# Designing a minibinder for archaeal ribosomal protein uS19

The target, small ribosomal subunit protein uS19: MALRELKFYGKSQEELKQMSIKEFAQLVPARQRRSLLKGFSDAQKSFLKKLEKKGNNVKTHCRNMIVIPQLLDRNIMIYSGKEFVPLTITVEMLGHYLGEFVMTRRKVSHNAPGIGATKSSSSISVR

The starting minibinder, 64 residues long: PSIRDRLVSFLMENGLSYREARRFLRVLERNGFSDDKIREALEELKAMSRARIRRLVRFHIRHN

Modelled complex:
Amino acid sequence: MALRELKFYGKSQEELKQMSIKEFAQLVPARQRRSLLKGFSDAQKSFLKKLEKKGNNVKTHCRNMIVIPQLLDRNIMIYSGKEFVPLTITVEMLGHYLGEFVMTRRKVSHNAPGIGATKSSSSISVR
Amino acid sequence: PSIRDRLVSFLMENGLSYREARRFLRVLERNGFSDDKIREALEELKAMSRARIRRLVRFHIRHN
């Protein structure tokens, strides 16, 4: 539990969860900030409403959704192109797109061995 | 070895540079972590995947 006590952006995890989307947008890189200030799509809004109601294990296809503090510590099911994959939202994911944390089918098929390790290596650069 | 040395070594074993490991230690110190808390944090990190360890440490270095 010690790592949960770390502040980030000068705030505790609980303080971040109370921030408005507009306030949080000021803490992230410009691309993500512009997207957040533009507003969520209808699919993204629907996902958020379902998550607020159910709390956990809500399915979504919204791989392009930026991780906001409202999602922290939630377990969600995100579409990987073939099936829904469980994902627990953690603090280091803030400001990133949900799709960044879900393996795609292209990557899973052949990269288990260390053979691509040397492209300074190609295997490392893919991870 | 001190708990601080053990943390730095562990982070480097998991793909972080020495500079990154030291910066993370500084983050813990700025957050008031005692040696006991650093020990707890190390045990928490040991339970994480290598990829998650790197992402978490780099997140805190960047945003603290």

The site joins two stretches of the target. Its N-terminal segment offers hydrophobic Leu3, Leu6, Phe8 and Tyr9, acidic Glu5 and accessible backbone groups. A second patch surrounds Val91 and acidic Glu92. Binder helices 2 and 3 meet the N-terminal segment, while helix 4 spans both stretches.

All structures and changes in binding described here come from computation, not measurement. Each variant is compared with the current lead, initially the starting design.

## Phe59 to Glu, His63 to Ala

What happens when two helix 4 rings give way to an acid and a methyl group?

Prediction: The variant is expected to be a much stronger binder and becomes the current lead. Glu59 gives up target Val91 but hydrogen-bonds to target His96. Ala63 rests against target Phe8 and Tyr9 without histidine's backbone bond to Tyr9, which now bonds to binder Arg62. Either swap could drive the gain.

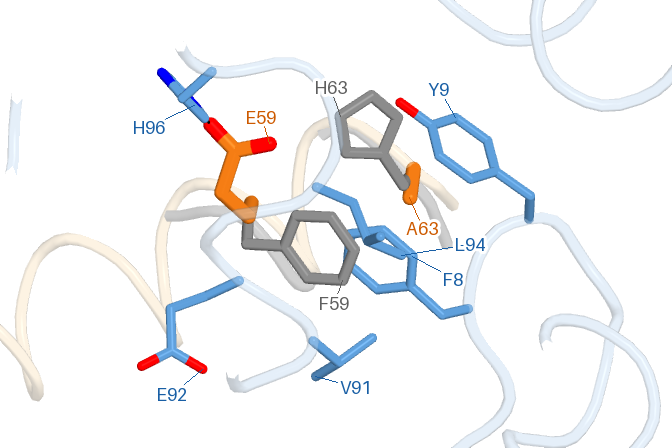
Phe59 to Glu and His63 to Ala (old side chains gray, new orange), with target Phe8, Tyr9 and His96 in blue. These views use one predicted model apiece and draw its polar contacts as dashes; only those that persist from model to model count as bonds in the text.

## Ala41 to Arg, Arg55 to Asn, Ala63 to Ser

How does adding an arginine to helix 3 combine with small polar groups in helix 4?

Prediction: Binding is predicted to be far worse, and no reliable complex emerges. Losing Arg55's salt bridge to target Glu100 may matter, as may crowding target Leu3, where Ala41 sits.

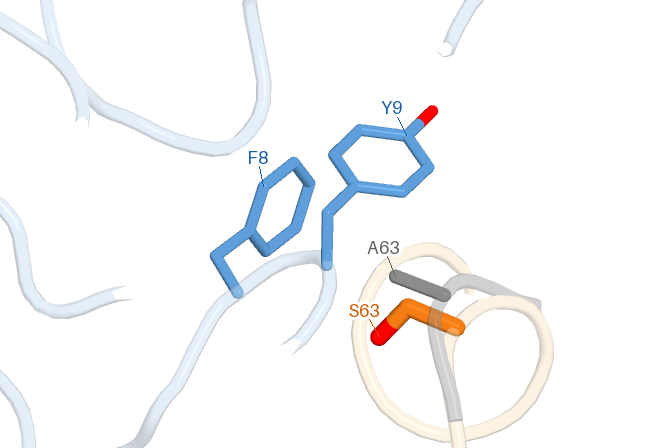
Ala63 to Ser, overlaid on the earlier pose beside target Phe8 and Tyr9.

## Phe33 to Lys, Glu44 to Arg, Leu56 to Val

What follows from positive charges in a loop and helix 3, plus a shorter helix 4 residue?

Prediction: These swaps are predicted to destabilize the complex greatly, leaving its arrangement uncertain. In the current lead, Phe33 covers target Ala2 and Leu6, Leu56 touches target Glu92, and Glu44 hydrogen-bonds to the target's N-terminal backbone. Arginine's side chain cannot accept such bonds.

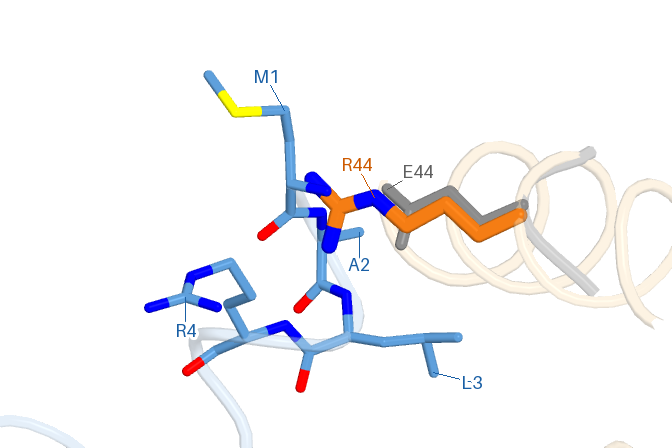
Glu44 to Arg, overlaid on the earlier pose beside target Met1 through Arg4.

## Phe24 to Leu, Glu44 to Gln

How do conservative swaps in helices 2 and 3 fare?

Prediction: A much weaker binder is expected, with no dependable placement. Removing the ring beside target Leu6 or the charge beside the target's N-terminal backbone could be responsible.

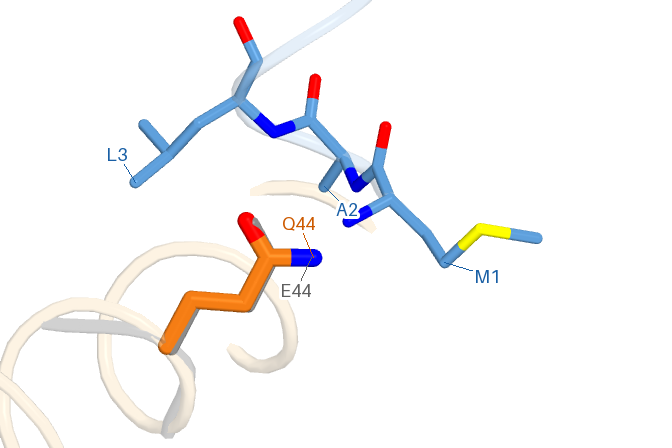
Glu44 to Gln, overlaid on the earlier pose beside target Met1, Ala2 and Leu3.

## Arg52 to Glu, Ala63 to Glu

What do two more acids in helix 4 do?

Prediction: The variant is predicted to bind far more weakly, and its position is unresolved. Glu52 may repel target Glu92, Arg52's salt-bridge partner, while Glu63 would bring charge against target Phe8 and Tyr9.

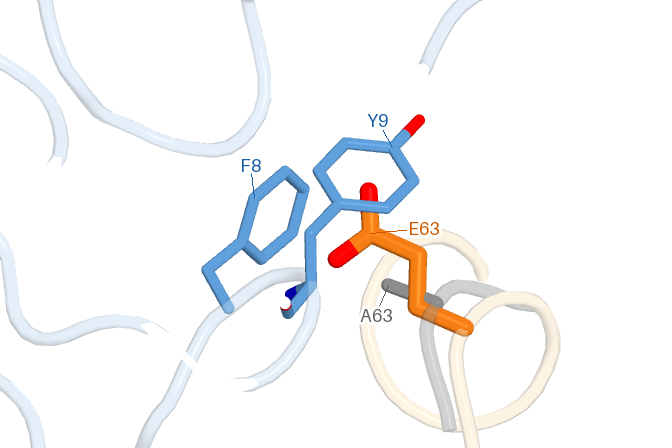
Ala63 to Glu, overlaid on the earlier pose beside target Phe8 and Tyr9.

## Ala47 to Glu, Glu59 to Phe, His60 to Val

What if helix 3 gains an acid and helix 4 becomes more hydrophobic?

Prediction: This variant is predicted to bind better, and all three swaps carry forward. Phe59 trades the bond to target His96 for packing against target Tyr9, Val91 and Leu94, plausibly burying more nonpolar surface. Val60 keeps histidine's contacts with target Leu6 and Phe8, and position 47 still makes no lasting contact.

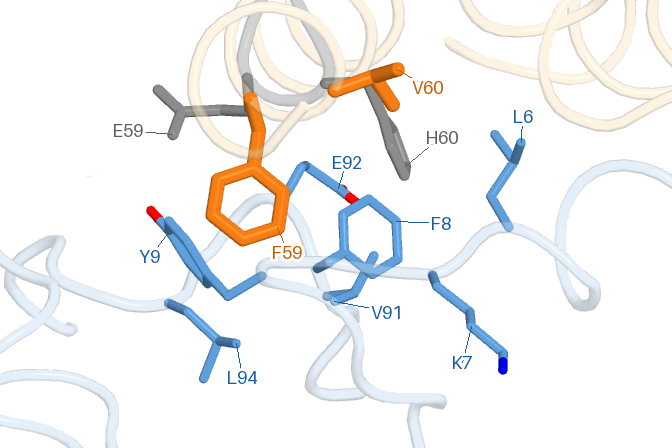
Glu59 to Phe and His60 to Val, with target Leu6, Phe8, Tyr9, Val91 and Leu94.

## Leu45 to Phe, Phe59 to His

What comes of a bulkier residue in helix 3 and a polar ring in helix 4?

Prediction: Much worse binding is predicted. Phe45 touches target Leu3, as leucine does. His59 gains hydrogen bonds to target Tyr9 and the Glu92 backbone but loses target Val91, suggesting that polar bonds may not repay lost hydrophobic packing.

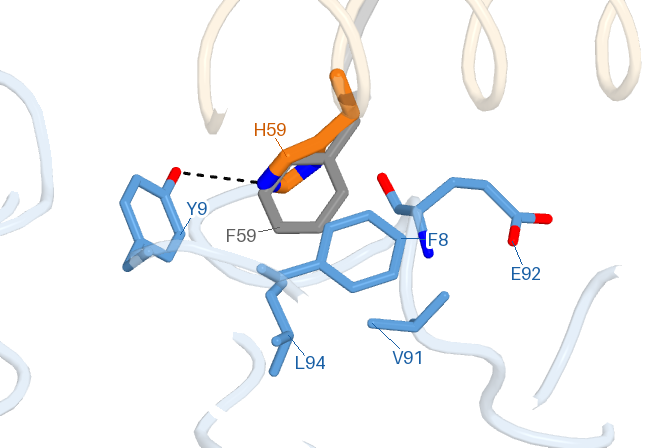
Phe59 to His, with target Tyr9, Val91 and Glu92.

## Leu28 to Ala, Asn31 to Ser

What happens when two helix 2 side chains shrink?

Prediction: The pair is predicted to destabilize the complex substantially. Ala28 still meets target Leu6, but Ser31 hardly reaches it. The binder shifts, and its Arg52 and Arg55 stop packing against target Glu92. Bulk around target Leu6 may help position the whole interface.

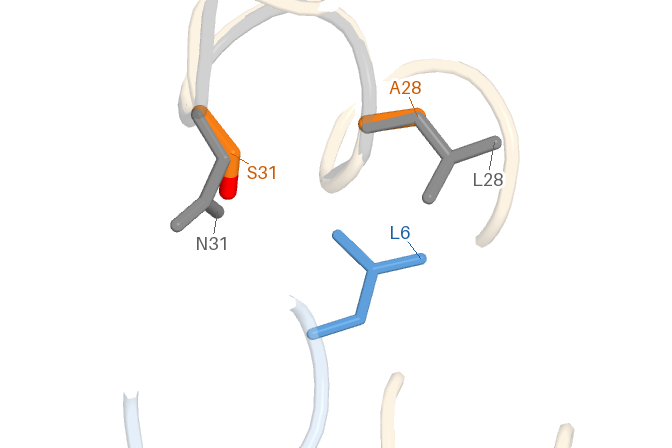
Leu28 to Ala and Asn31 to Ser beside target Leu6, with the old binder superimposed on the new pose.

## Asn31 to Gln, Glu44 to Phe, Leu45 to Asp

How does a longer helix 2 amide combine with exchanging acidic and hydrophobic positions in helix 3?

Prediction: The variant is expected to be a weaker binder. Gln31 leaves target Leu6 to bond with the target's Lys7 backbone. However, Phe44 loses glutamate's backbone bonds, and both helix 3 positions release target Leu3, probably the greater cost.

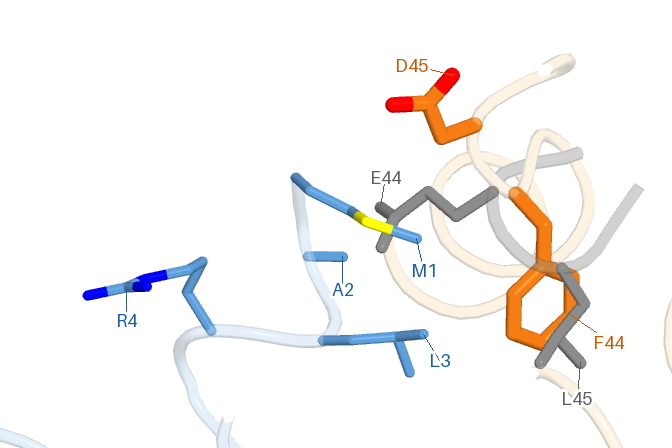
Glu44 to Phe and Leu45 to Asp, with target Met1 through Arg4.

## Glu44 to Ile, Ala63 to Pro

What do a branched hydrophobe in helix 3 and a proline in helix 4 bring?

Prediction: Far weaker binding is predicted, without a trustworthy structure. Isoleucine cannot reproduce Glu44's hydrogen bonds. Proline lacks an amide hydrogen and may disrupt the backbone bond that Ala63 makes with target Tyr9 in the current lead.

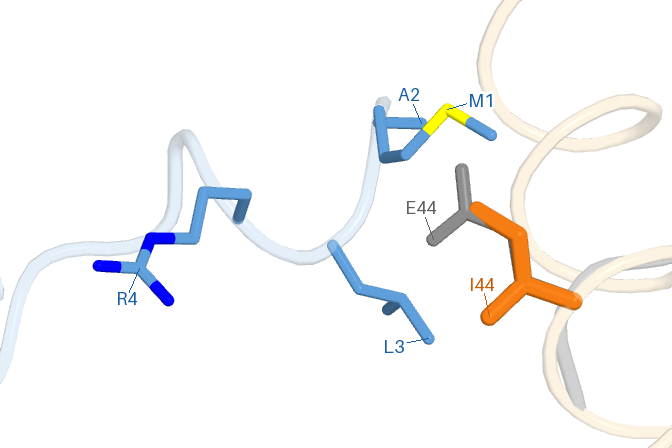
Glu44 to Ile, overlaid on the earlier pose beside target Met1 through Arg4.

## Lys37 to Glu, Leu56 to Phe, Ala63 to Gly

What if a helix 3 charge reverses while helix 4 gains a ring and loses a methyl?

Prediction: The combination is predicted to bind worse. Phe56 adds contacts with target Leu3, Leu6 and Val91, but Glu37 forfeits the salt bridge to target Glu5, and Gly63 loses packing against target Phe8 and Tyr9. These losses could mask a useful swap.

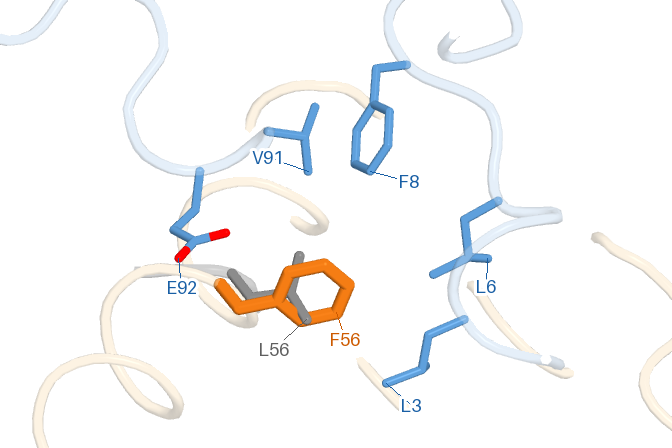
Leu56 to Phe, with target Leu3, Leu6 and Val91.

## Phe59 to Tyr, Ala63 to Pro

How does helix 4 respond to an added hydroxyl and a proline?

Prediction: A far weaker binder is expected, and it cannot be placed reliably. The hydroxyl may suit Phe59's largely nonpolar surroundings poorly, or proline may disturb the backbone pairing with target Tyr9.

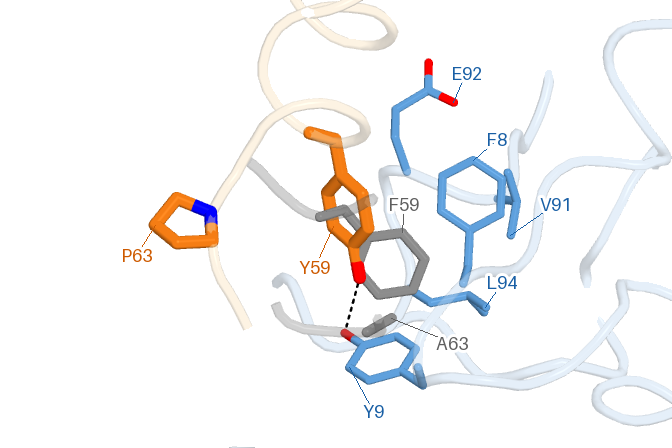
Phe59 to Tyr and Ala63 to Pro, with target Phe8, Tyr9 and Val91.

## Glu44 to Met, Arg52 to Gln

What results from neutralizing one charge each in helices 3 and 4?

Prediction: The swaps are predicted to destabilize the complex greatly. Met44 touches target Ala2 and Leu3 without bonding to their backbone, and Gln52 replaces the salt bridge to target Glu92 with a hydrogen bond. The binder shifts, perhaps because those charges anchor it.

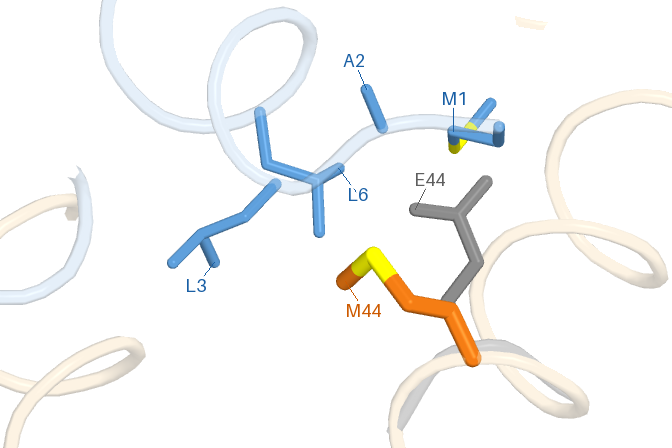
Glu44 to Met beside target Ala2 and Leu3, with the old binder superimposed on the new pose.

## Asn31 to Gln, Leu56 to Phe

How do these larger residues in helices 2 and 4 fare together?

Prediction: The variant is predicted to bind more tightly and becomes the current lead. Leu56 touches only target Glu92, whereas Phe56 also reaches target Leu3, Leu6, Phe8 and Val91, bridging both stretches. Gln31 again bonds to the target's Lys7 backbone. Both swaps appear in earlier losing variants, where accompanying swaps probably outweigh any benefit.

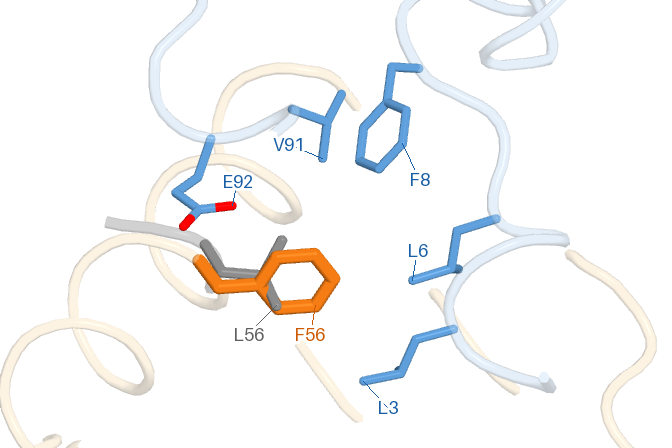
Leu56 to Phe, with target Leu3, Leu6, Phe8, Val91 and Glu92.

## Ala41 to Gly, Glu44 to Asp, Arg52 to Glu

What if two helix 3 residues shorten and a helix 4 charge reverses?

Prediction: Weaker binding is predicted. Gly41 only grazes target Leu3, and Asp44 keeps the backbone bond to target Ala2 but not Leu3, suggesting that reach matters alongside charge. Glu52 loses the salt bridge to target Glu92.

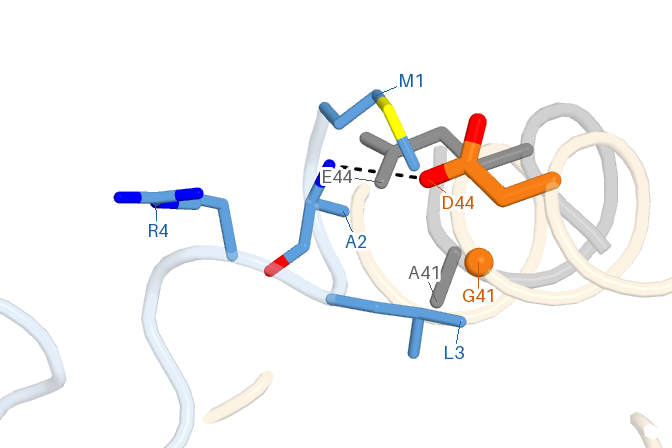
Glu44 to Asp and Ala41 to Gly, with target Met1 through Arg4.

## Val60 to Pro, Ala63 to Leu

What do proline and leucine do near the end of helix 4?

Prediction: The variant is predicted to bind much worse. Pro60 loses target Leu6 and Phe8, while the larger Leu63 scarcely meets target Phe8 and Tyr9. Backbone bonds to target Lys7 and Tyr9 disappear, possibly because proline distorts the helix.

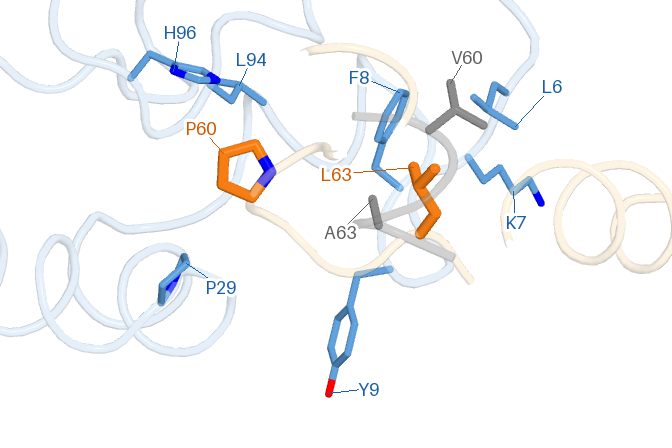
Ala63 to Leu and Val60 to Pro, with target Leu6 through Tyr9.

## Leu28 to Glu, Arg52 to Ser

How does an acid in helix 2 combine with a small polar residue in helix 4?

Prediction: A much weaker binder is expected. Glu28 puts charge against hydrophobic target Leu6, and Ser52 loses hold of target Glu92. Either could explain why the binder shifts and its Phe59 leaves target Tyr9, Val91 and Glu92.

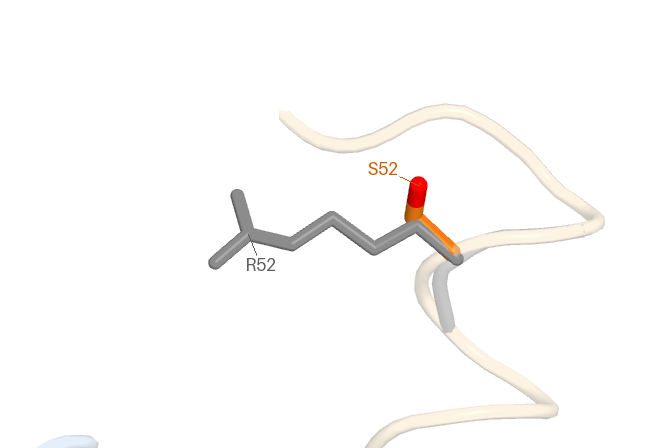
Arg52 to Ser, with the old binder superimposed on the new pose and no target residue near enough to draw.

## Lys37 to His, Phe56 to His, Ala63 to Gly

What follows from histidines in helices 3 and 4, plus a glycine near the C-terminus?

Prediction: This variant is predicted to bind more weakly. His37 loses the salt bridge to target Glu5, and His56 retains only target Glu92. Gly63 keeps its backbone bond to target Tyr9 but loses alanine's packing. All three may contribute.

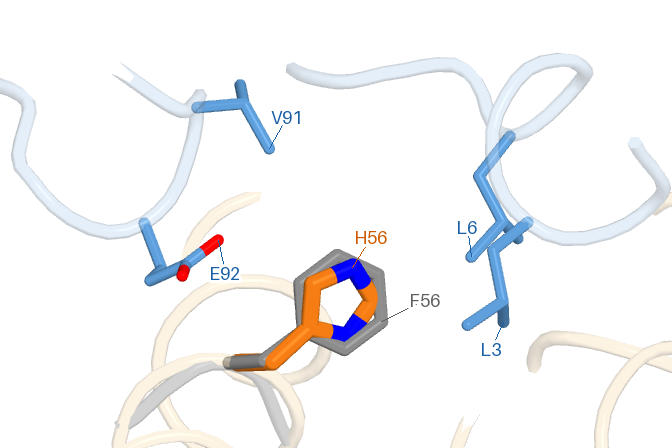
Phe56 to His beside target Leu3, Leu6, Val91 and Glu92, with the old binder superimposed on the new pose.

## What this target wants from a binder

The best design is the Asn31 to Gln, Leu56 to Phe variant, which also carries Ala47 to Glu, His60 to Val and His63 to Ala. It is predicted to bind far better than the start, with a confidently modelled interface.

Its sequence: PSIRDRLVSFLMENGLSYREARRFLRVLERQGFSDDKIREALEELKEMSRARIRRFVRFVIRAN

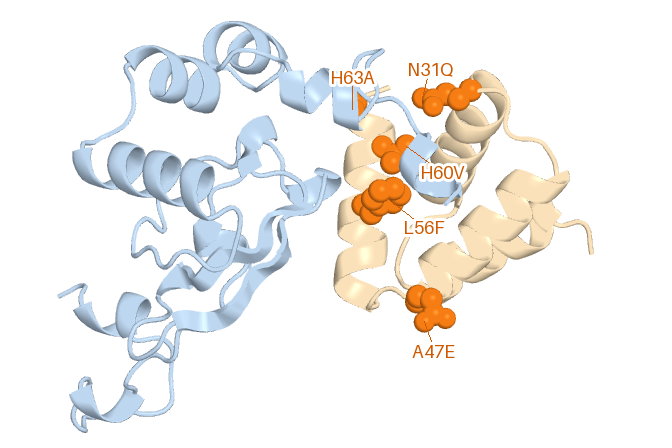
The final complex, with the target pale blue, the binder pale orange and side chains that differ from the start as orange spheres.

Because every variant combines swaps, individual preferences are inferences. The predictions favor a hydrophobic center, with binder Phe56 and Phe59 bridging target Phe8 and Val91. Around them, binder Leu28, Phe33 and Val60 cover target Leu6, binder Ala41 and Leu45 meet target Leu3, and a small Ala63 fits against target Phe8 and Tyr9.

At the edges, they favor binder Glu44 bonding to the target's Ala2 and Leu3 backbone, Gln31 reaching the target's Lys7 backbone, and positive Lys37 and Arg52 pairing with target Glu5 and Glu92, respectively. They argue against removing or reversing these charges, putting polar groups in the hydrophobic center, trimming the side chains around target Leu6, and placing proline in helix 4.